The target is ribonuclease VapC.

Target sequence: MYMLDTNICIYIIKNKPASVRAKFEQMQIGDVAMSMITFGELEYGALRSQNAIRQLQIIDDLSRYIPVLAMQQEVAKTYAEIRADLTSKGTPIGNNDLWIAAHARTIGATLVSNNTKEFVRVDGLKLENWV

Starting binder, an 80-residue minibinder: QEAEEFRKRILAYLRKKLDELAEEEEDDDDDDDDDDDDAFDFGPSAYVMIFIFEFRANPNLTLEEIQALFRAFQERVANQ

The two are predicted to dock like this:
Amino acid sequence: MYMLDTNICIYIIKNKPASVRAKFEQMQIGDVAMSMITFGELEYGALRSQNAIRQLQIIDDLSRYIPVLAMQQEVAKTYAEIRADLTSKGTPIGNNDLWIAAHARTIGATLVSNNTKEFVRVDGLKLENWV
Amino acid sequence: QEAEEFRKRILAYLRKKLDELAEEEEDDDDDDDDDDDDAFDFGPSAYVMIFIFEFRANPNLTLEEIQALFRAFQERVANQ
Repeated sequence: MYMLDTNICIYIIKNKPASVRAKFEQMQIGDVAMSMITFGELEYGALRSQNAIRQLQIIDDLSRYIPVLAMQQEVAKTYAEIRADLTSKGTPIGNNDLWIAAHARTIGATLVSNNTKEFVRVDGLKLENWV
Repeated sequence: QEAEEFRKRILAYLRKKLDELAEEEEDDDDDDDDDDDDAFDFGPSAYVMIFIFEFRANPNLTLEEIQALFRAFQERVANQ
């Protein structure tokens, strides 16, 4: 299972760049999902648009084909572990990214992101960059 | 067999339409925009992409179901 970050979801809807399109076209609809944190970021971006109603509807429609995964309590334990580790190393990452990394690692999903520079700091996280 | 051929024709049409809309959306924005990386505003091409996802999620539709689905999509686009 692949967990798509916010930027990858946006690229899929926009059908570009070509590398993301090609990767997603190889997938079956059941192969991909998003964290509820990613869904929150998409909802936020939609609310900032000139036509929030339309953009929210597009995000809702997308969620039928890229399911939104709820977080179990275990994700919070993984979050705390990763945060403590990165803090001790002096290499923090953004808070939303930390939650997304914790979610993907907890369920054993491969995180797909174009921002691998931060996510490589998280031990035990499977990563791909489709860009 | 007839349903599969119609499905292929619709997908080819949709991909062509998608490329036309994506090109139009890309040309419109890059020169004038002071970017905020968190913001996005999907154009008409997003409706086409979502419809393509719907077809990919439903590979076993009958010809009648495909025709009804495509007609509903065409009406939705016309009302935009």

Every structure and binding outcome here is a computed prediction, with no measurement behind it.

Step 1. The D36E/A46D/E54D variant should bind far less tightly than the parent sequence, here the starting binder. In the parent, D36 forms a salt bridge with target R48, A46 packs against target I58, and E54 lies on target Y65. The variant has no reliable pose. A carboxylate pressed against I58 is a plausible cause, though the three edits cannot be separated.

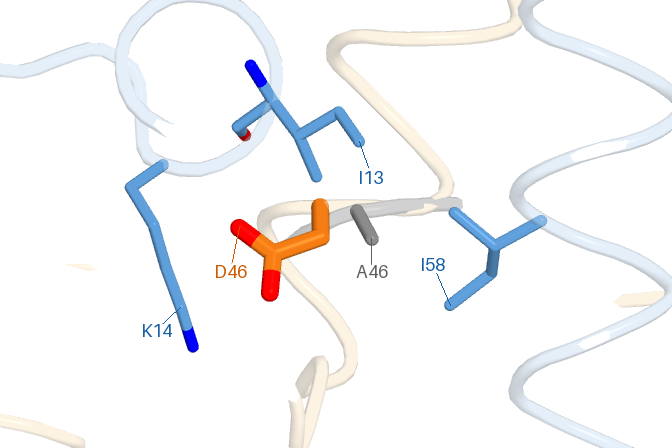
A46D near target I13, K14 and I58, with the old side chain in gray, the new one in orange and target residues in blue. Dashes in these pictures mark polar contacts in a single prediction; the description keeps to bonds found in a majority of the models.

Step 2. If you make L18A/I50L/E54K in this binder, predicted binding goes up. Binder I50 touches target D61 and L62; leucine keeps both and adds I58 and Y65, so its shape may suit this largely nonpolar patch better. K54 rests on target Y65 as the glutamate did, and A18 gives up the packing of L18 on target N15. All three edits enter the parent sequence.

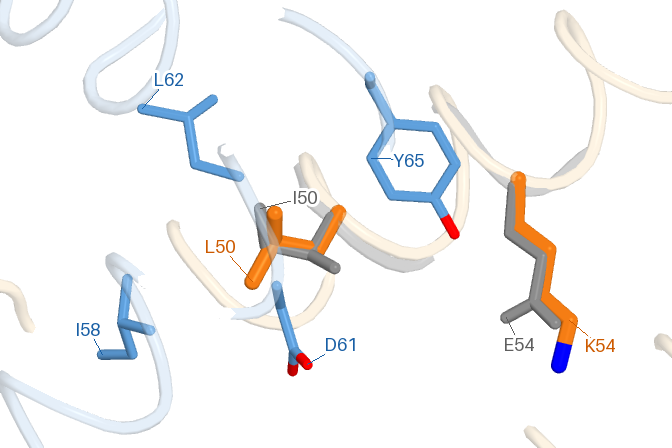
I50L and E54K with target I58, D61, L62 and Y65.

Step 3. M49V/F53L on the binder: predicted binding about flat against the parent sequence. V49 covers target I13 and N15, as methionine does. L53 holds target F24 and Y65 but loses I12 and L62, while binder R15 picks up target E25. Smaller hydrophobic side chains seem tolerated at both sites. The parent stays.

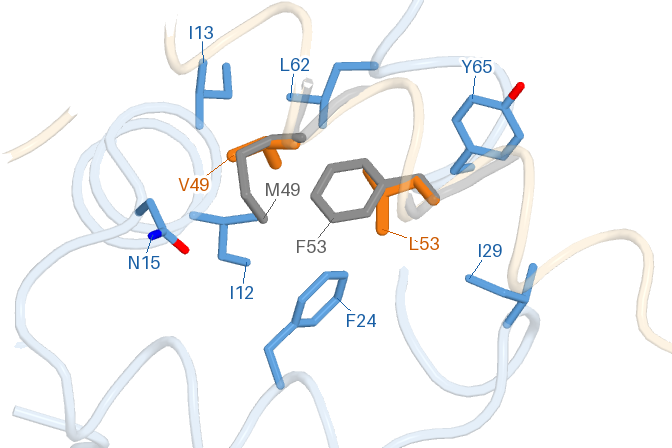
F53L and M49V with target I12, I13, N15, F24, L62 and Y65.

Step 4. The A39P/S45A/M49V variant should bind about as well as the parent sequence. Binder position 39 trades packing on target R48 for a backbone hydrogen bond to K14. A45 grazes target I13 and K14, where serine made no lasting contact, and V49 keeps the partners of methionine. Binder A18 gains a backbone hydrogen bond to target N15, but D38 leaves target Y44 and Y47 leaves target I58. Gains and losses may cancel, and nothing is kept.

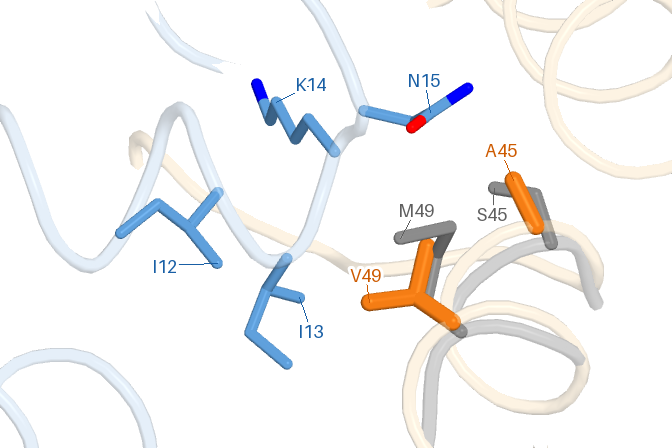
M49V and S45A with target I12, I13, K14 and N15.

Step 5. If you make D19V/D29E/M49V, predicted binding stays roughly put. Binder D19 has a hydrogen bond to target N15 and a salt bridge to R21, whereas valine only brushes them, so those polar links appear dispensable. Position 29 stays off the target, and V49 again sits on target I13 and N15. The parent is unchanged.

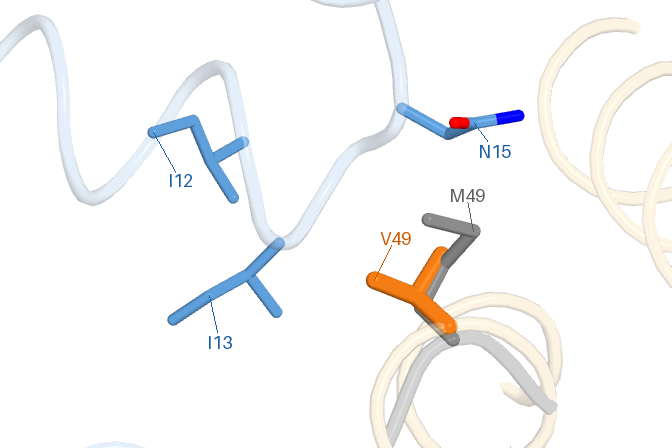
M49V with target I12, I13 and N15.

Step 6. D36R/L50R on the binder: predicted binding far down, with no trustworthy pose. R36 would face target R48 with a like charge, in place of a salt bridge. R50 would push a charged group toward target I58, L62 and Y65, which the nearby D61 may not offset. Either could be responsible, and both are dropped.

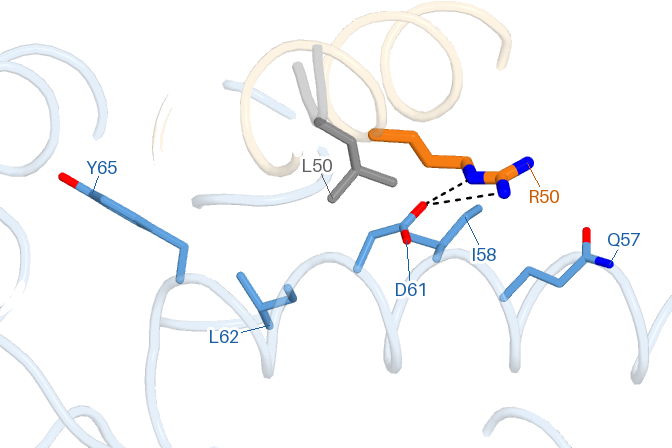
L50R with target Q57, I58, D61, L62 and Y65.

Step 7. The D29E/A39P/Q67R variant should bind less tightly than the parent sequence. E29 now forms a salt bridge with target K16, but binder E26 loses its own bridge to that lysine. P39 again swaps target R48 for K14, and binder D36 and D38 lose target R48 and Y44. Position 67 touches nothing either way. A rearranged acidic loop may explain the drop, although D29E and A39P each appeared earlier in neutral variants. The edits are discarded.

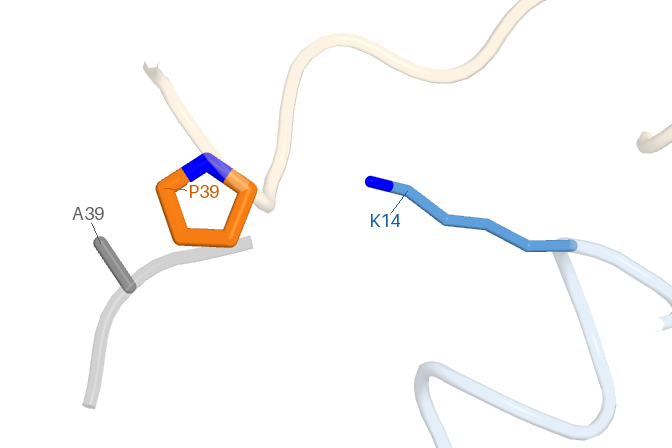
A39P near target K14, with the old binder laid onto the new pose.

Step 8. If you make D19V/S45A/M49V, predicted binding rises. V19 packs on target R21 instead of pairing with its charge, A45 lightly meets target I13 and K14, and V49 retains I13 and N15. Binder A18 and A22, in the first helix, gain backbone hydrogen bonds to target N15 and K16, while F53 loses target L62. The first helix may be settling more closely against that target loop. Each edit has already appeared in a neutral variant, so the gain seems to depend on the combination, which becomes the parent sequence.

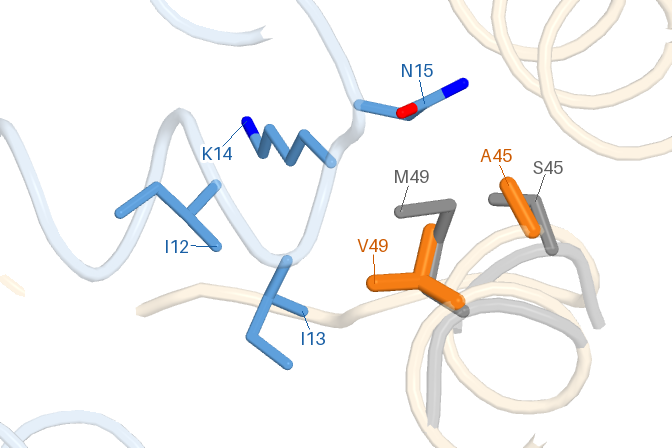
M49V and S45A beside target I12, I13, K14 and N15.

Step 9. F51A/F53L on the binder: predicted binding up on the parent sequence. Position 51 has no steady target contact before or after. L53 keeps target F24 and Y65 and lets go of I12. Binder R56 gains a salt bridge to target E25, while E26 and A39 lose target K16 and R48. Less bulk may let the second helix seat better, but F53L was part of a neutral pair in step 3, and the contacts do not settle the cause. Both edits are carried forward.

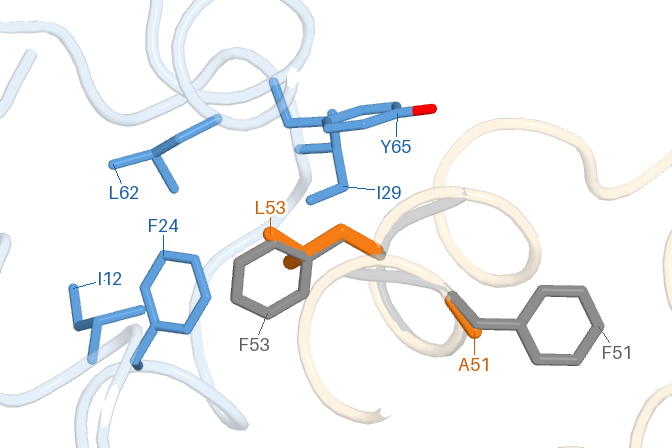
F53L and F51A with target I12, F24, I29, L62 and Y65.

Step 10. The A45D/V49R variant should bind much more weakly than the parent sequence. D45 loses the light touch of alanine on target I13 and K14. R49 hydrogen-bonds to the backbone of target I13 and lies against K14 and N15, but the pose shifts. Binder Y47 and R76 reach target Q57, while R15, A18 and V19 lose target E25, N15 and R21. Charged side chains beside target I13 probably displace the first helix. Neither is kept.

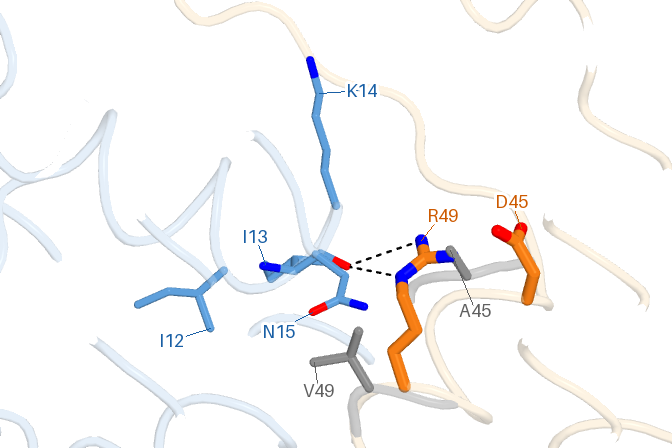
V49R and A45D with target I12, I13, K14 and N15.

Step 11. If you make I10V/N60G/L63P, predicted binding goes down. None of these binder positions holds the target before or after, and A39 even regains target R48, so contacts do not explain the result. Proline in the third helix or a more flexible glycine loop could unsettle the binder's own fold. The parent stands.

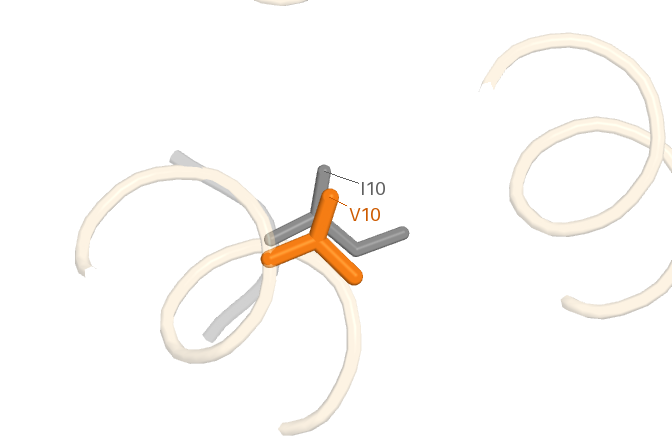
Binder edit I10V, with no target residue close enough to draw.

Step 12. R15L/A39E/R56K on the binder: predicted binding down from the parent sequence. Both arginines form salt bridges with target E25, and both bridges go. L15 merely packs on E25. K56 still touches target I29 and bonds to the backbone of M27, but swaps the backbone of F24 for that of E25. E39 moves from the edge of target G45 and R48 to I10 and K14, and binder F40 and F42 lose target I59 and I10, respectively. Lost charge pairing and a disturbed loop are both plausible costs. The set is dropped.

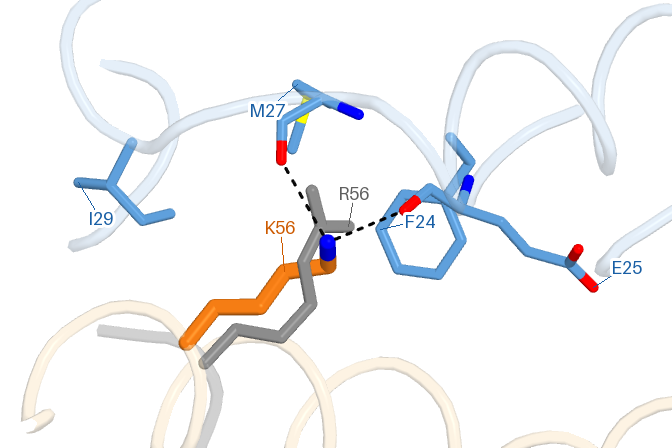
R56K with target F24, E25, M27 and I29.

Step 13. The F42Y/A46I/L50F variant should bind far less tightly than the parent sequence, and no dependable pose emerges. In the parent, F42 nestles among target I10, I13, K14, Q55 and I58, A46 meets I58, and L50 spans I13, I58, D61 and L62. Every edit adds bulk around target I58, which suggests overcrowding, though burying a tyrosine hydroxyl could also cost. None is retained.

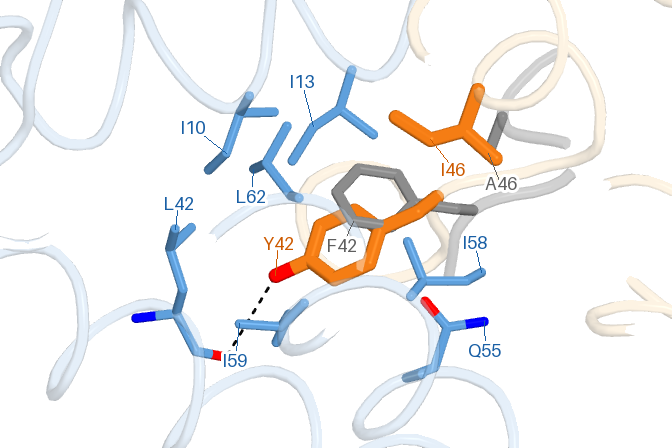
F42Y and A46I with target I10, I13, Q55, I58, I59 and L62.

Step 14. If you make E25T/Y47F/L53Y, predicted binding falls sharply. The edited residues keep their partners: T25 skims target K16, F47 lies on R54 and I58, and Y53 on F24 and Y65. Binder L50 loses target I13, and R56 loses target I29, small changes for so large a drop. Phenylalanine was workable at 53, so the added hydroxyl is one suspect, but it is not tested alone. The parent remains.

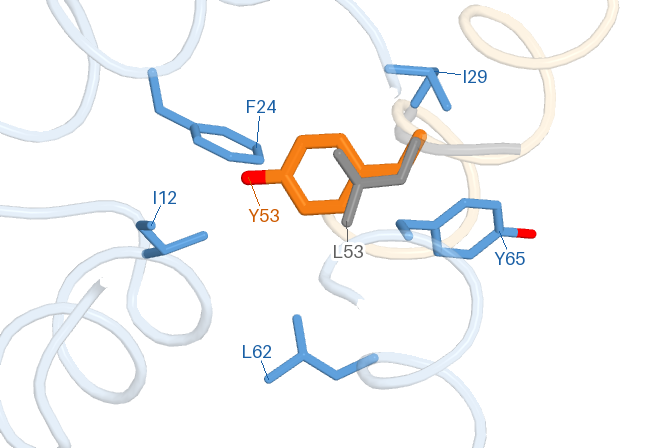
L53Y with target I12, F24, I29, L62 and Y65.

Step 15. K17R/D29E on the binder: predicted binding about level with the parent sequence. Both edits preserve charge, and neither position engages the target before or after. Binder R15 adds some packing on target E25, to no clear effect. The edits are not kept.

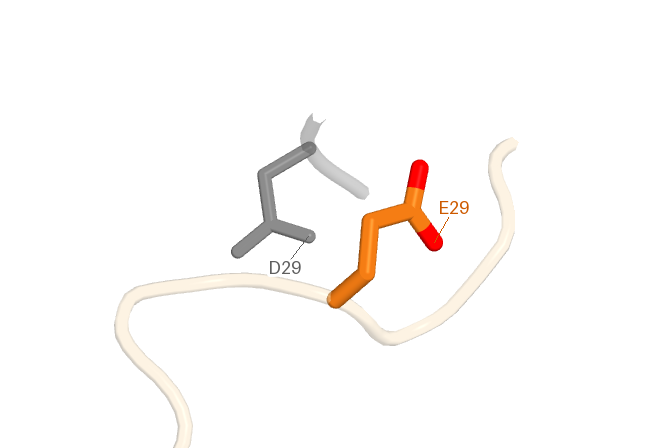
D29E, with the old binder laid onto the new pose and no target residue near enough to draw.

Step 16. The R15E/D27K/F42Q variant should bind more weakly than the parent sequence. E15 loses the salt bridge to target E25, whose charge it now shares, and position 27 stays clear of the target. Q42 keeps target I13 and the backbone bond to Q55 and adds a hydrogen bond to K14, but abandons I10 and I58. Binder F40 gains target I13 and Q55, while D41 loses Q55. Glutamine probably replaces the ring's hydrophobic packing poorly, though the charge reversal at 15 may share the blame. The parent is retained.

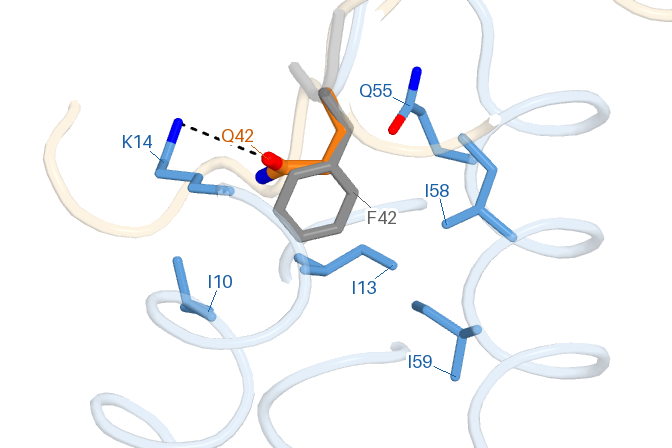
F42Q with target I10, I13, K14, Q55, I58 and I59.

Step 17. If you make A18S/F40K/K54Q, predicted binding drops. S18 adds a hydrogen bond to target N15. Binder F40 packs among target I10, L42, G45, A46 and I59, whereas lysine keeps only the I10 packing and makes a backbone bond to G45. Q54 hardly reaches target Y65, and binder R56 and A57 lose target F24 and I29. Vacating the hydrophobic pocket is the likeliest cost. These edits are also discarded.

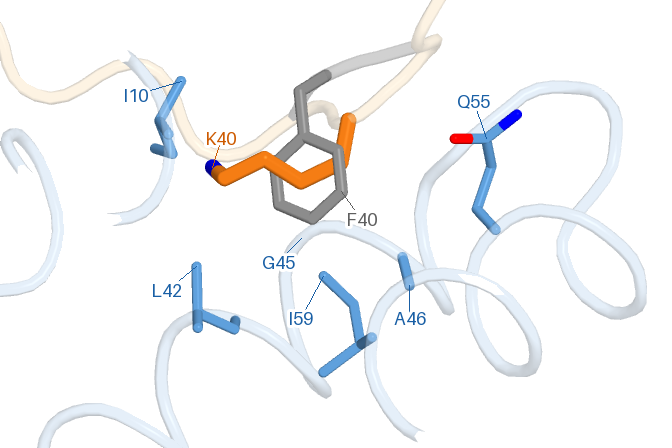
F40K with target I10, L42, G45, A46, Q55 and I59.

The best design is the parent sequence from step 9, carrying L18A/D19V/S45A/M49V/I50L/F51A/F53L/E54K. It is predicted to bind far better than the starting binder, with a confidently modelled interface.

Final sequence: QEAEEFRKRILAYLRKKAVELAEEEEDDDDDDDDDDDDAFDFGPAAYVVLAILKFRANPNLTLEEIQALFRAFQERVANQ

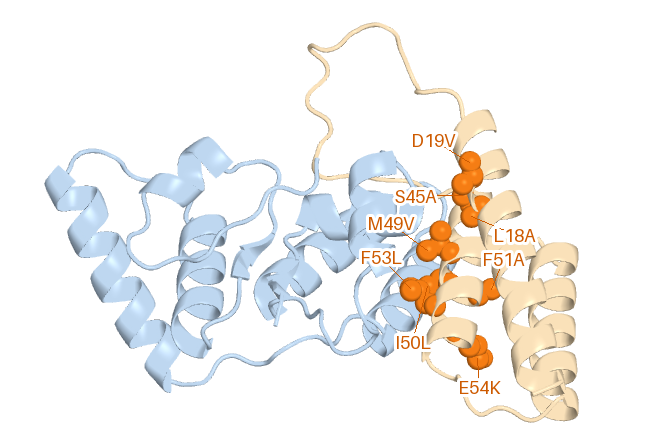
The final complex, with the target in pale blue, the binder in pale orange and side chains that differ from the start as orange spheres.

Since every step changes several residues, preferences at single positions are inferences. The predictions favor a hydrophobic core built on two phenylalanines in the binder's loop: F40 against target I10, L42 and I59, and F42 against target I10, I13 and I58. Along the second helix they favor small or medium nonpolar side chains: alanine at 45 and 46, valine at 49 beside target I13, leucine at 50 on target I58 and L62, and leucine at 53 on target F24 and Y65. Binder Y47 covers target R54 and I58, and K54 and A57 rest on target Y65.

At the rim, the predictions favor arginines at binder 15 and 56 facing target E25, with D41 and R76 pairing with target R54 and D61. Alanines at binder 18 and 22 accompany backbone hydrogen bonds to target N15 and K16. They argue against charge at binder 45, 46, 49 or 50, polar replacements for either phenylalanine, extra bulk around target I58, tyrosine at binder 53 and proline within the third helix.